# Interface swaps in a nanobody designed against an archaeal sulfur carrier protein

## The starting design

The starting design was a 126-residue nanobody (VHH) modelled against the β-strands of the molybdopterin synthase sulfur carrier subunit from a Euryarchaeota archaeon. All structures and binding outcomes were computed, and none was measured.

Target: MAEQNARVSVSVVAFGPLKDEIAQNQIVILDNNSTIEHLIRILKIEKWLDQGLTVALNGNRCELSSMLEDGDEVALLPPVSGG

Starting design: QVQLQESGGGLVQAGGSLRLSCAASGGTSSIEYMAWFRQAPGKAREFAAGILTSRPLTDYEDSVKGRFTISRDNAKNTMYLQMNSLKPEDTAVYYCAATRKGPVITTNAPESYAYWGKGTQVTVSS

This is the structural model for those sequences.
Amino acid sequence: MAEQNARVSVSVVAFGPLKDEIAQNQIVILDNNSTIEHLIRILKIEKWLDQGLTVALNGNRCELSSMLEDGDEVALLPPVSGG
Amino acid sequence: QVQLQESGGGLVQAGGSLRLSCAASGGTSSIEYMAWFRQAPGKAREFAAGILTSRPLTDYEDSVKGRFTISRDNAKNTMYLQMNSLKPEDTAVYYCAATRKGPVITTNAPESYAYWGKGTQVTVSS
């Protein structure tokens, strides 16, 4: 039985100062078994992790190890006061 | 090779409507995402609207939300852009673009698209 590589399509919304670095809205298509951390690296915003970036996955705060599923919505919420 | 052919551009008065079509042919089974980009004179080519080929997940640039509707007929491998309430600012060459299967696709980046049509001119007069 041939196993197909399932692709994961996630919607990404960037807030606040992140909009100066990445598109406010975009879709990212990734390999199966990708995590929030992988997404952060793809978007090249790792430095925001040290600055207190909050990630919401389908409306709920999540860990960097959280797995992405097809159709997931990811909100990237930088700290306002940490600017 | 994937080939993309746009049609439906033209001259229209402000407030009017146009429907663009993009017919895809060739090895289209590997296309994961299709999009319309537009390029106004003297400006960079910008994402306008896109659609996933496996299901109706769409995205729009903010300035066209509510006025443009993207759709796709999978059986015909054809993407459409319905453009309503057109403004002079919408004047541009509109390009159809399609991805090739790859490790990562970021849909707003022109670099994610391997295949491009030749473009169709849309001119909106005031």
């Amino acid at each position: 039985m041939a196993e197909q590589n399932a692709r994961v399509s996630v919607s990404v919304v960037a807030f606040g100062p992140l909009k100066d670095e990445i598109a406010q809205n975009q879709i990212v298509i990734l390999d199966n078994n990708s995590t929030i951390e992988h997404l952060i690296r793809i978007l090249k915003i790792e430095k925001w992790l040290d600055q207190g970036l909050t990630v919401a996955l389908n409306g709920n705060r999540c860990e960097l190890s959280s797995m992405l599923e097809d159709g997931d919505e990811v909100a990237l919420l930088p700290p306002v006061s940490g600017g | 090779q994937v080939q993309l052919q746009e049609s439906g551009g033209g001259l229209v008065q402000a407030g009017g409507s146009l429907r663009l079509s993009c017919a895809a042919s060739g090895g289209t089974s590997s296309i994961e995402y299709m999009a319309w980009f537009r390029q106004a004179p003297g400006k960079a080519r910008e994402f306008a609207a896109g659609i996933l080929t496996s299901r109706p997940l769409t995205d729009y640039e903010d300035s066209v939300k509510g006025r443009f509707t993207i759709s796709r007929d999978n059986a015909k491998n054809t993407m459409y852009l319905q453009m309503n309430s057109l403004k002079p600012e919408d004047t541009a060459v509109y390009y159809c673009a399609a991805t090739r299967k790859g490790p990562v696709i970021t849909t707003n980046a022109p670099e994610s698209y391997a295949y491009w049509g030749k473009g169709t001119q849309v001119t909106v007069s005031s």

Numbering runs sequentially along each chain and follows no antibody scheme. The binder's CDR3 loop lay along a target strand, with Ile105 and Thr107 hydrogen-bonded backbone to backbone with target Ile29 and Ile27, respectively. Binder Val104 rested against target Leu30 and the target's helical Ile42. Glu32 in CDR1 formed a salt bridge with target Arg7, and Arg55 in CDR2 formed another with target Asp70.

Each variant was built on the running best, initially this design, and compared with it. All swaps were in the binder.

## The CDR loops on the target strands

The predicted affinity of the Tyr33Phe+Thr106Ile variant came out far ahead of the starting design. Without its hydroxyl, the ring at 33 stayed against target Ile27 but left Ile29, while residue 106 moved from target Val28 to Ile42. Removing polar groups may have suited these nonpolar surfaces, though neither swap was tested alone. Both were carried forward.

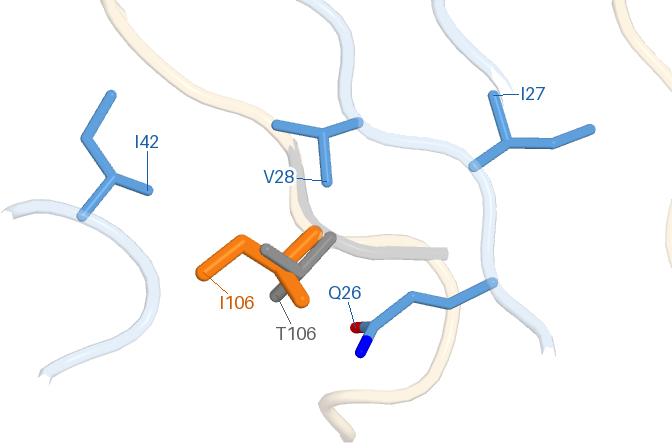
Thr106Ile is shown with the old side chain in gray, the new one in orange, and target Gln26, Ile27, Val28 and Ile42 in blue. Dashes in these pictures mark polar contacts in a single prediction; the text goes by what most predictions agree on, which may be fewer bonds.

The computed effect of Leu52Lys+Thr107Ile on binding was strongly unfavorable. Leu52 had touched target Ser9 and Ile29, and Thr107 had hydrogen-bonded to target Ile27, but the variant could not be placed reliably. A charge beside a nonpolar patch or the loss of the hydroxyl at 107 could have been responsible.

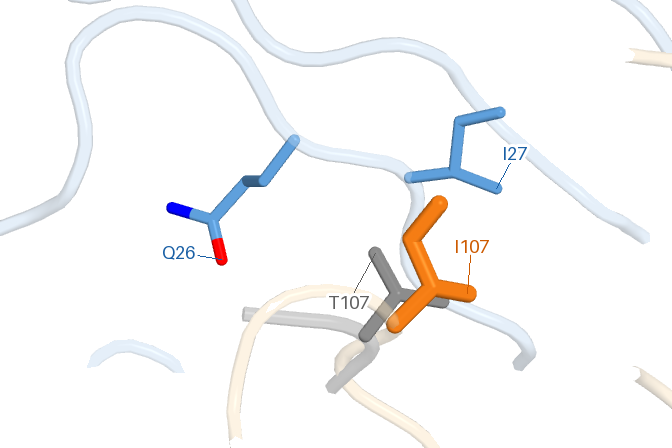
Thr107Ile is shown with target Gln26 and Ile27.

The Arg55Gln variant was predicted to bind worse. The salt bridge to target Asp70 disappeared, Gln55 found no lasting partner, and binder Glu32 lost contact with target Ile29. In this pose, a neutral amide apparently offered nothing to replace the charge pair.

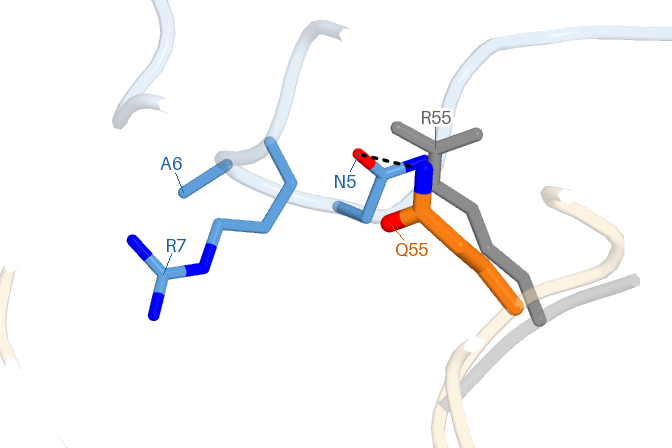
Arg55Gln is shown near target Asn5, Ala6 and Arg7, with the old binder laid onto the new pose.

With Val104Tyr in place, modelled binding was stronger than for the running best. Valine had touched target Leu30 and Ile42, whereas tyrosine kept only Ile42, and binder Asp59 lost contact with target Asn25. The broad ring may cover Ile42 better, but the contacts alone did not explain the gain. The swap was kept.

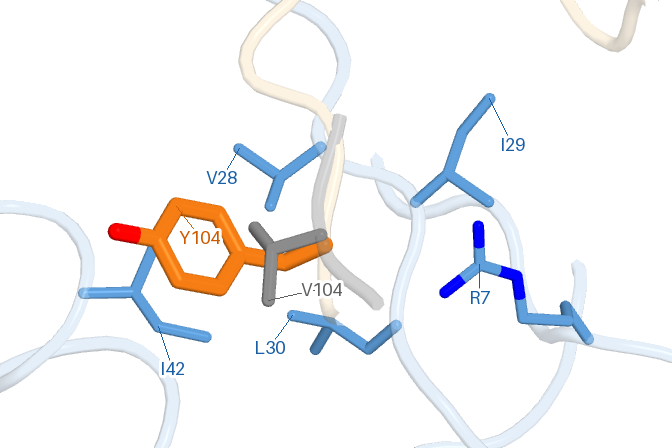
Val104Tyr is shown with target Arg7, Val28, Ile29, Leu30 and Ile42.

Arg55Gln+Thr107Ser improved predicted binding. In place of the salt bridge to target Asp70, Gln55 lay against target Arg7 and hydrogen-bonded to its backbone. Ser107 kept threonine's hydrogen bonds to target Ile27 but, lacking the methyl group, no longer packed there. The pose shifted: binder Leu52 moved from target Ile29 to Arg7, binder Leu57 moved from target Ile27 to Arg7 and Val8, and binder Phe33 left target Ile27. Since Arg55Gln alone had been unfavorable, its value probably depended on Ser107, Tyr104 or both. This variant became the running best.

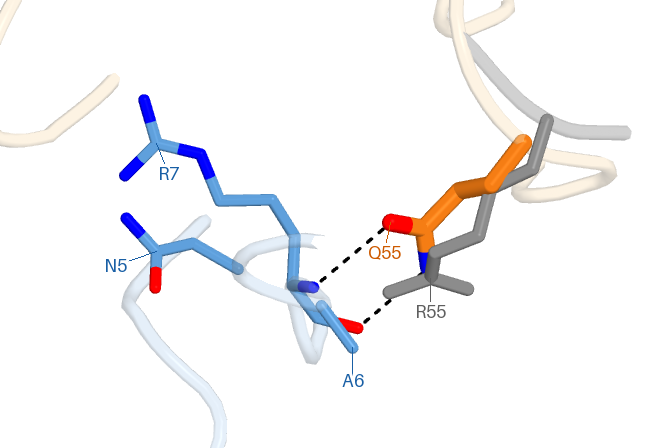
Arg55Gln is shown beside target Asn5, Ala6 and Arg7, with the old binder superposed on the new pose.

## CDR3 and its neighbors

The predicted affinity of Asp59Met+Ile105Met fell far behind the running best. Asp59 had hydrogen-bonded to target Ser9 and touched Ile27, whereas Met59 reached only target Ile29. Met105 kept isoleucine's contacts with target Ile29. The cost may have come from the lost hydrogen bond or from replacing a β-branched, strand-favoring residue with a flexible one.

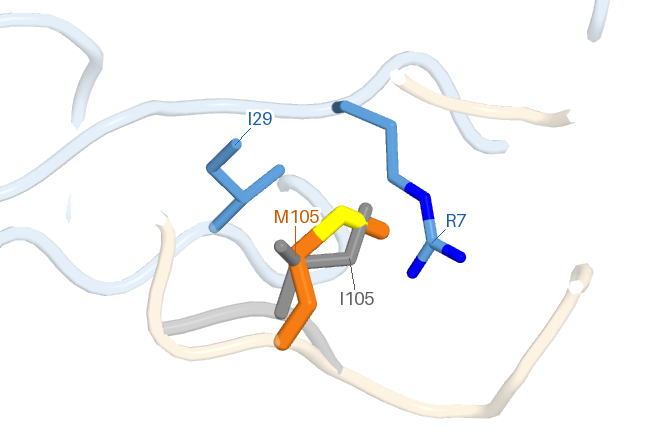
Ile105Met is shown with target Arg7 and Ile29.

For Asn108Ile, the computed effect on binding was strongly unfavorable. Asn108 had hydrogen-bonded to the backbone of target Asn25 and Ile27, while isoleucine merely leaned on target Gln26. The pose shifted, drawing binder Leu52 and Gln55 away from target Arg7. This single swap suggested that the asparagine amide helped hold the whole binder in position.

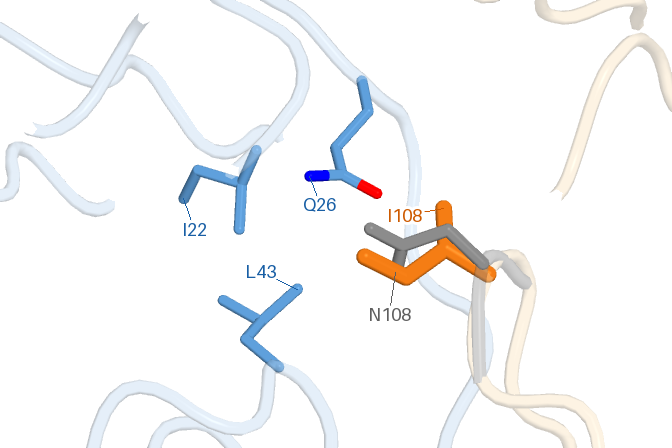
Asn108Ile is shown near target Ile22, Gln26 and Leu43, with the old binder laid onto the new pose.

The Tyr104Asn+Ile105Lys variant was predicted to bind far worse, and no dependable pose emerged. The original residues had covered target Ile42 and Ile29, nonpolar side chains that are probably poor partners for a small amide and a charged amine.

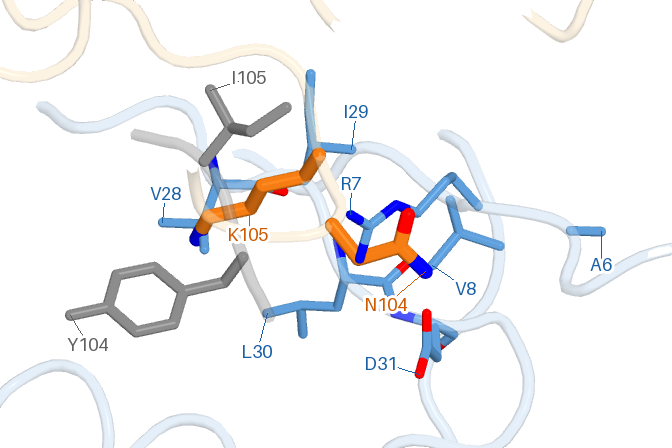
Tyr104Asn+Ile105Lys is laid onto the earlier pose, among target residues including Arg7, Val28, Ile29 and Leu30.

With Ser107Pro in place, modelled binding was much weaker. Residue 107 lost its hydrogen bonds to target Ile27, the pose shifted, and binder Ile106 and Asn108 came away from target Gln26 and Ile27, respectively. Proline has neither a backbone NH nor a hydroxyl, which likely broke the strand pairing.

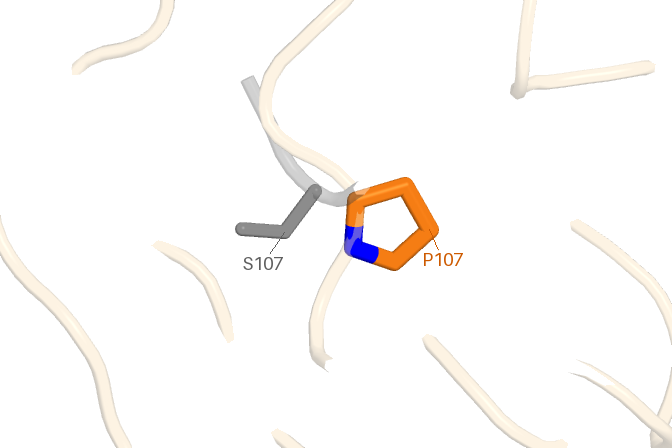
Ser107Pro is shown with the old binder laid onto the new pose and no target residue close enough to draw.

Gly102Asp+Ser107Asn impaired predicted binding. Asp102 kept the backbone hydrogen bond to target Arg7, and Asn107 kept the bonds to target Ile27 while adding packing there. However, binder Asn108 lost its hold on target Ile27, and binder Leu57 left target Arg7. A larger residue at 107 may have displaced its neighbor, although losing glycine's flexibility could also have mattered.

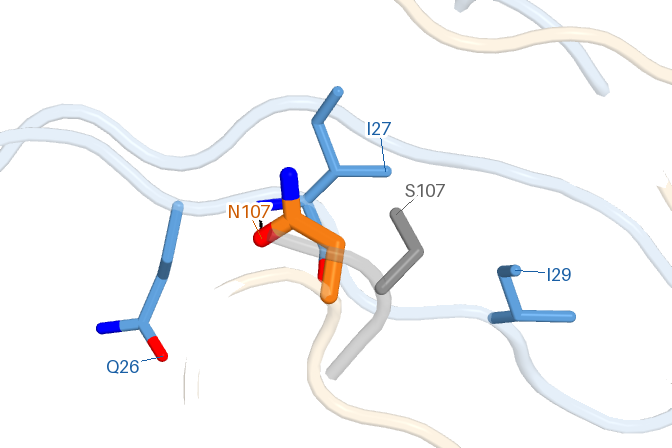
Ser107Asn is shown with target Gln26, Ile27 and Ile29.

The computed affinity of Ile106Thr+Asn108Asp came out far behind. Residue 106 moved from target Gln26 to Val28, and Asp108 touched only target Ala23, without asparagine's hydrogen bonds. The pose shifted, and binder Gln55 hydrogen-bonded to target Asp70 instead of Arg7. An aspartate side chain cannot donate to backbone carbonyls, a plausible cause that could not be separated from the reversion at 106.

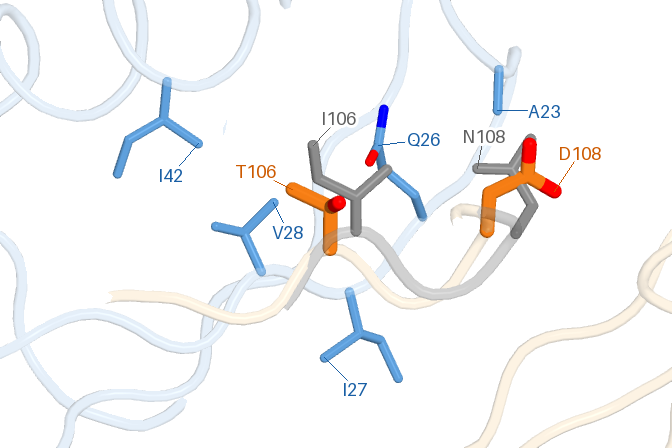
Ile106Thr+Asn108Asp is shown near target Ala23, Gln26, Ile27, Val28 and Ile42, with the old binder laid onto the new pose.

The predicted effect of Tyr104Ile+Asn108Gly was strongly unfavorable. The swaps removed both the ring on target Ile42 and the amide beside target Asn25 and Ile27. The resulting placement was too uncertain to show which loss mattered more.

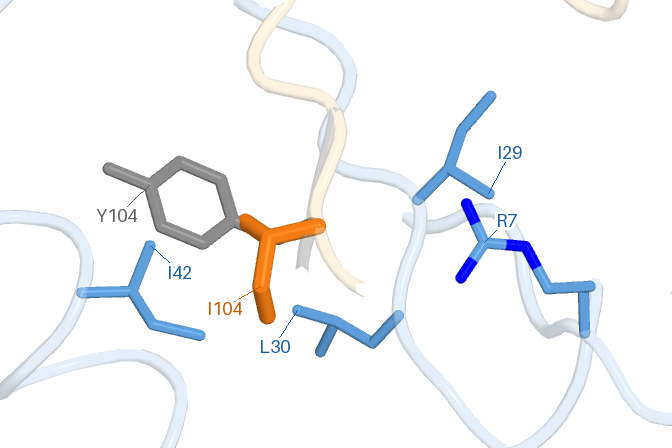
Tyr104Ile is shown with target Arg7, Ile29, Leu30 and Ile42.

The Phe33Leu+Asn108Thr variant bound far worse in the prediction and had no well-defined pose. Leucine may have matched target Ile29 less well than the Phe33 ring, and the shorter threonine may have missed the target backbone that Asn108 had reached.

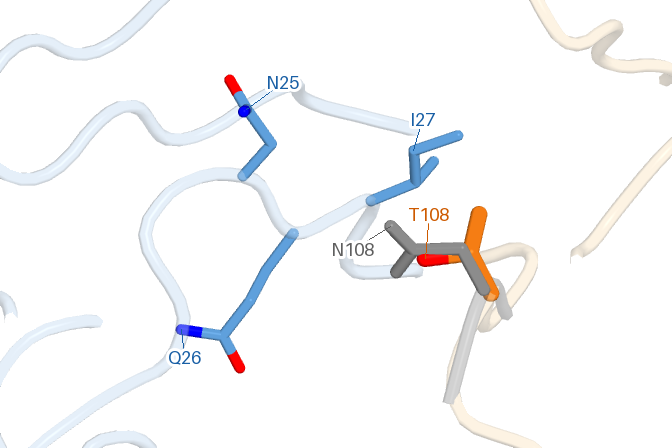
Asn108Thr is laid onto the earlier pose beside target Asn25, Gln26 and Ile27.

## CDR1, CDR2 and the helix contact

With Leu52Phe+Tyr104Leu in place, expected binding was much weaker. Leu52 had rested on target Arg7 and Tyr104 on target Ile42, but the variant's contacts could not be assigned with confidence. Crowding at 52 and lost aromatic surface at 104 were both possible causes.

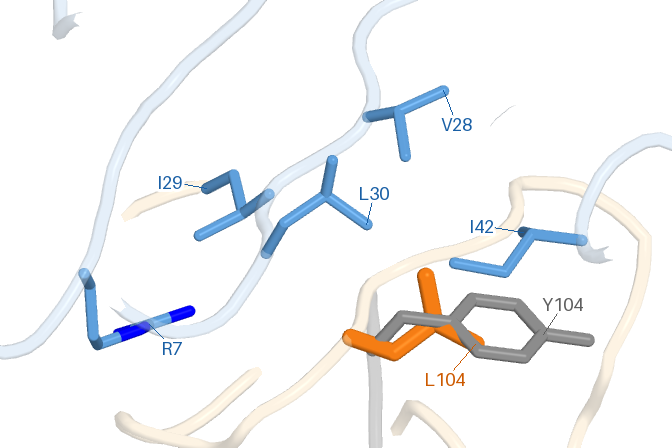
Tyr104Leu is shown with target Arg7, Val28, Ile29, Leu30 and Ile42.

Asp59Gln made little difference to predicted binding. Glutamine preserved the hydrogen bond to target Ser9 and the contact with Ile27, and also reached target Ile29. The negative charge at 59 therefore seemed dispensable when hydrogen bonding was retained. The running best kept Asp59.

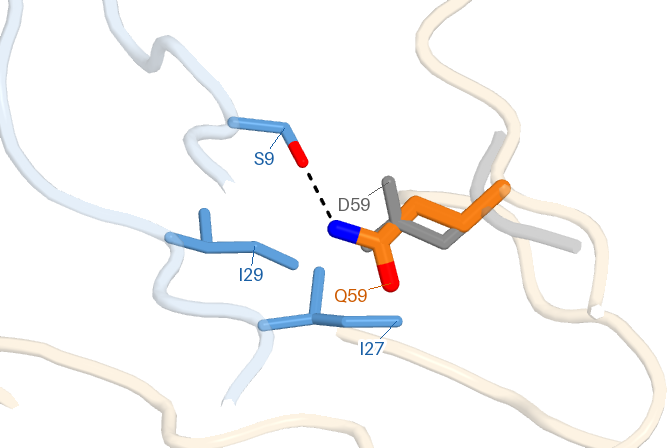
Asp59Gln is shown with target Ser9, Ile27 and Ile29.

The modelled affinity of Pro103Arg+Tyr104Ile fell far behind. Residue 103 kept its backbone hydrogen bond to target Arg7, and residue 104 stayed on target Ile42, yet the pose shifted and binder Leu52 and Gln55 left target Arg7. Lost proline rigidity, repulsion between the arginines or the missing ring could each have contributed.

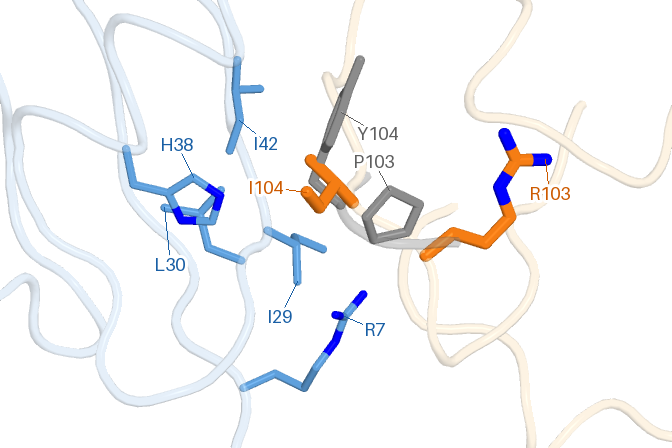
Pro103Arg+Tyr104Ile is shown near target Arg7, Ile29, Leu30, His38 and Ile42, with the old binder laid onto the new pose.

The computed effect of Glu32Arg was strongly unfavorable, and no reliable pose remained. Glu32 had formed a salt bridge with target Arg7, so reversing its charge probably turned an attraction into a repulsion.

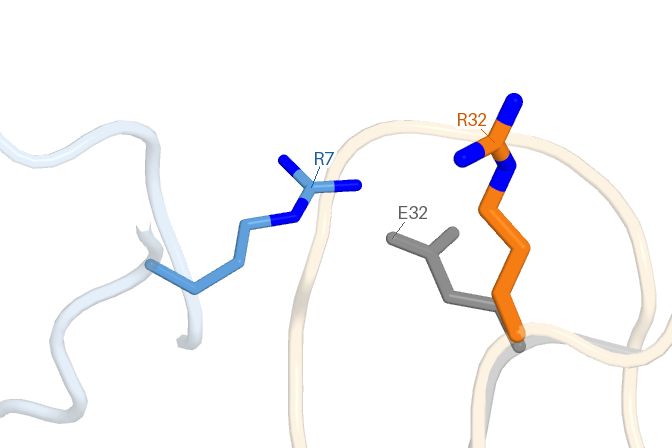
Glu32Arg is laid onto the earlier pose beside target Arg7.

The Asp59Ile+Tyr104Met variant was predicted to bind far worse. Ile59 touched target Ile27 and Ile29 but lost the hydrogen bond to target Ser9, while Met104 reached target Leu30 as well as Ile42. The added nonpolar contacts apparently did not make up for losing the polar group, the ring or both.

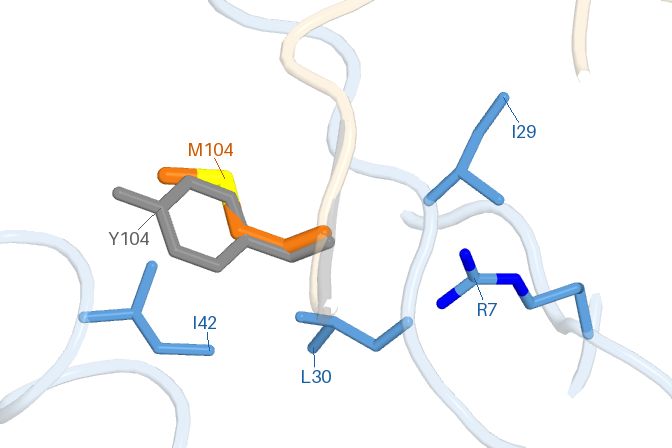
Tyr104Met is shown with target Arg7, Ile29, Leu30 and Ile42.

## The whole interface

The best design overall carried Tyr33Phe+Arg55Gln+Val104Tyr+Thr106Ile+Thr107Ser. It was predicted to bind far better than the starting design, and its interface was modelled with confidence.

Final design: QVQLQESGGGLVQAGGSLRLSCAASGGTSSIEFMAWFRQAPGKAREFAAGILTSQPLTDYEDSVKGRFTISRDNAKNTMYLQMNSLKPEDTAVYYCAATRKGPYIISNAPESYAYWGKGTQVTVSS

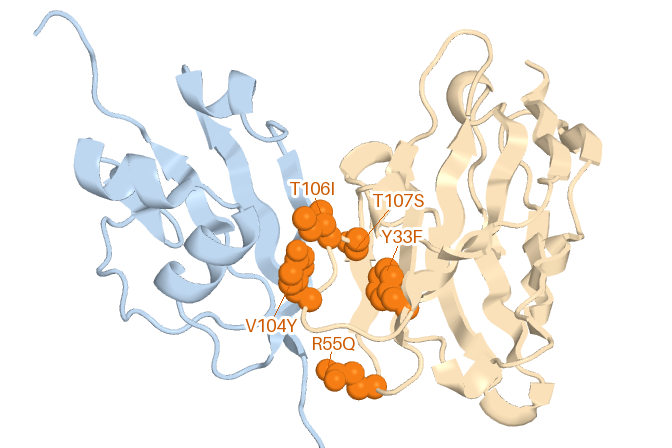
The final complex is shown with the target in pale blue, the binder in pale orange, and side chains that differ from the start as orange spheres.

The predictions favored a CDR3 paired with the target strand from Asn25 to Ile29. That pairing rested on binder Ile105, a small hydroxyl-bearing residue at 107, and Asn108 hydrogen-bonded to the target backbone. Tyrosine at 104 was preferred to valine against target Ile42, and every variant that replaced it fared far worse, although each carried a second swap. Binder Phe33 and Ile106 were favored as a pair.

Around target Arg7, the predictions favored an acidic residue at binder position 32, backbone hydrogen bonds from binder Gly102 and Pro103, and packing by binder Leu52 and Leu57. Binder Gln55 was part of a gain only alongside Tyr104 and Ser107. Position 59 accepted either aspartate or glutamine as a partner for target Ser9.

The clearest things to avoid were a positive charge at binder position 32, proline at 107 and loss of the amide at 108. Paired swaps also argued, less directly, against lysine at 52 or 105 and purely nonpolar side chains at 59. Overall, the predictions favored nonpolar cover for the target's isoleucines, provided that the surrounding hydrogen bonds and the salt bridge to target Arg7 stayed intact.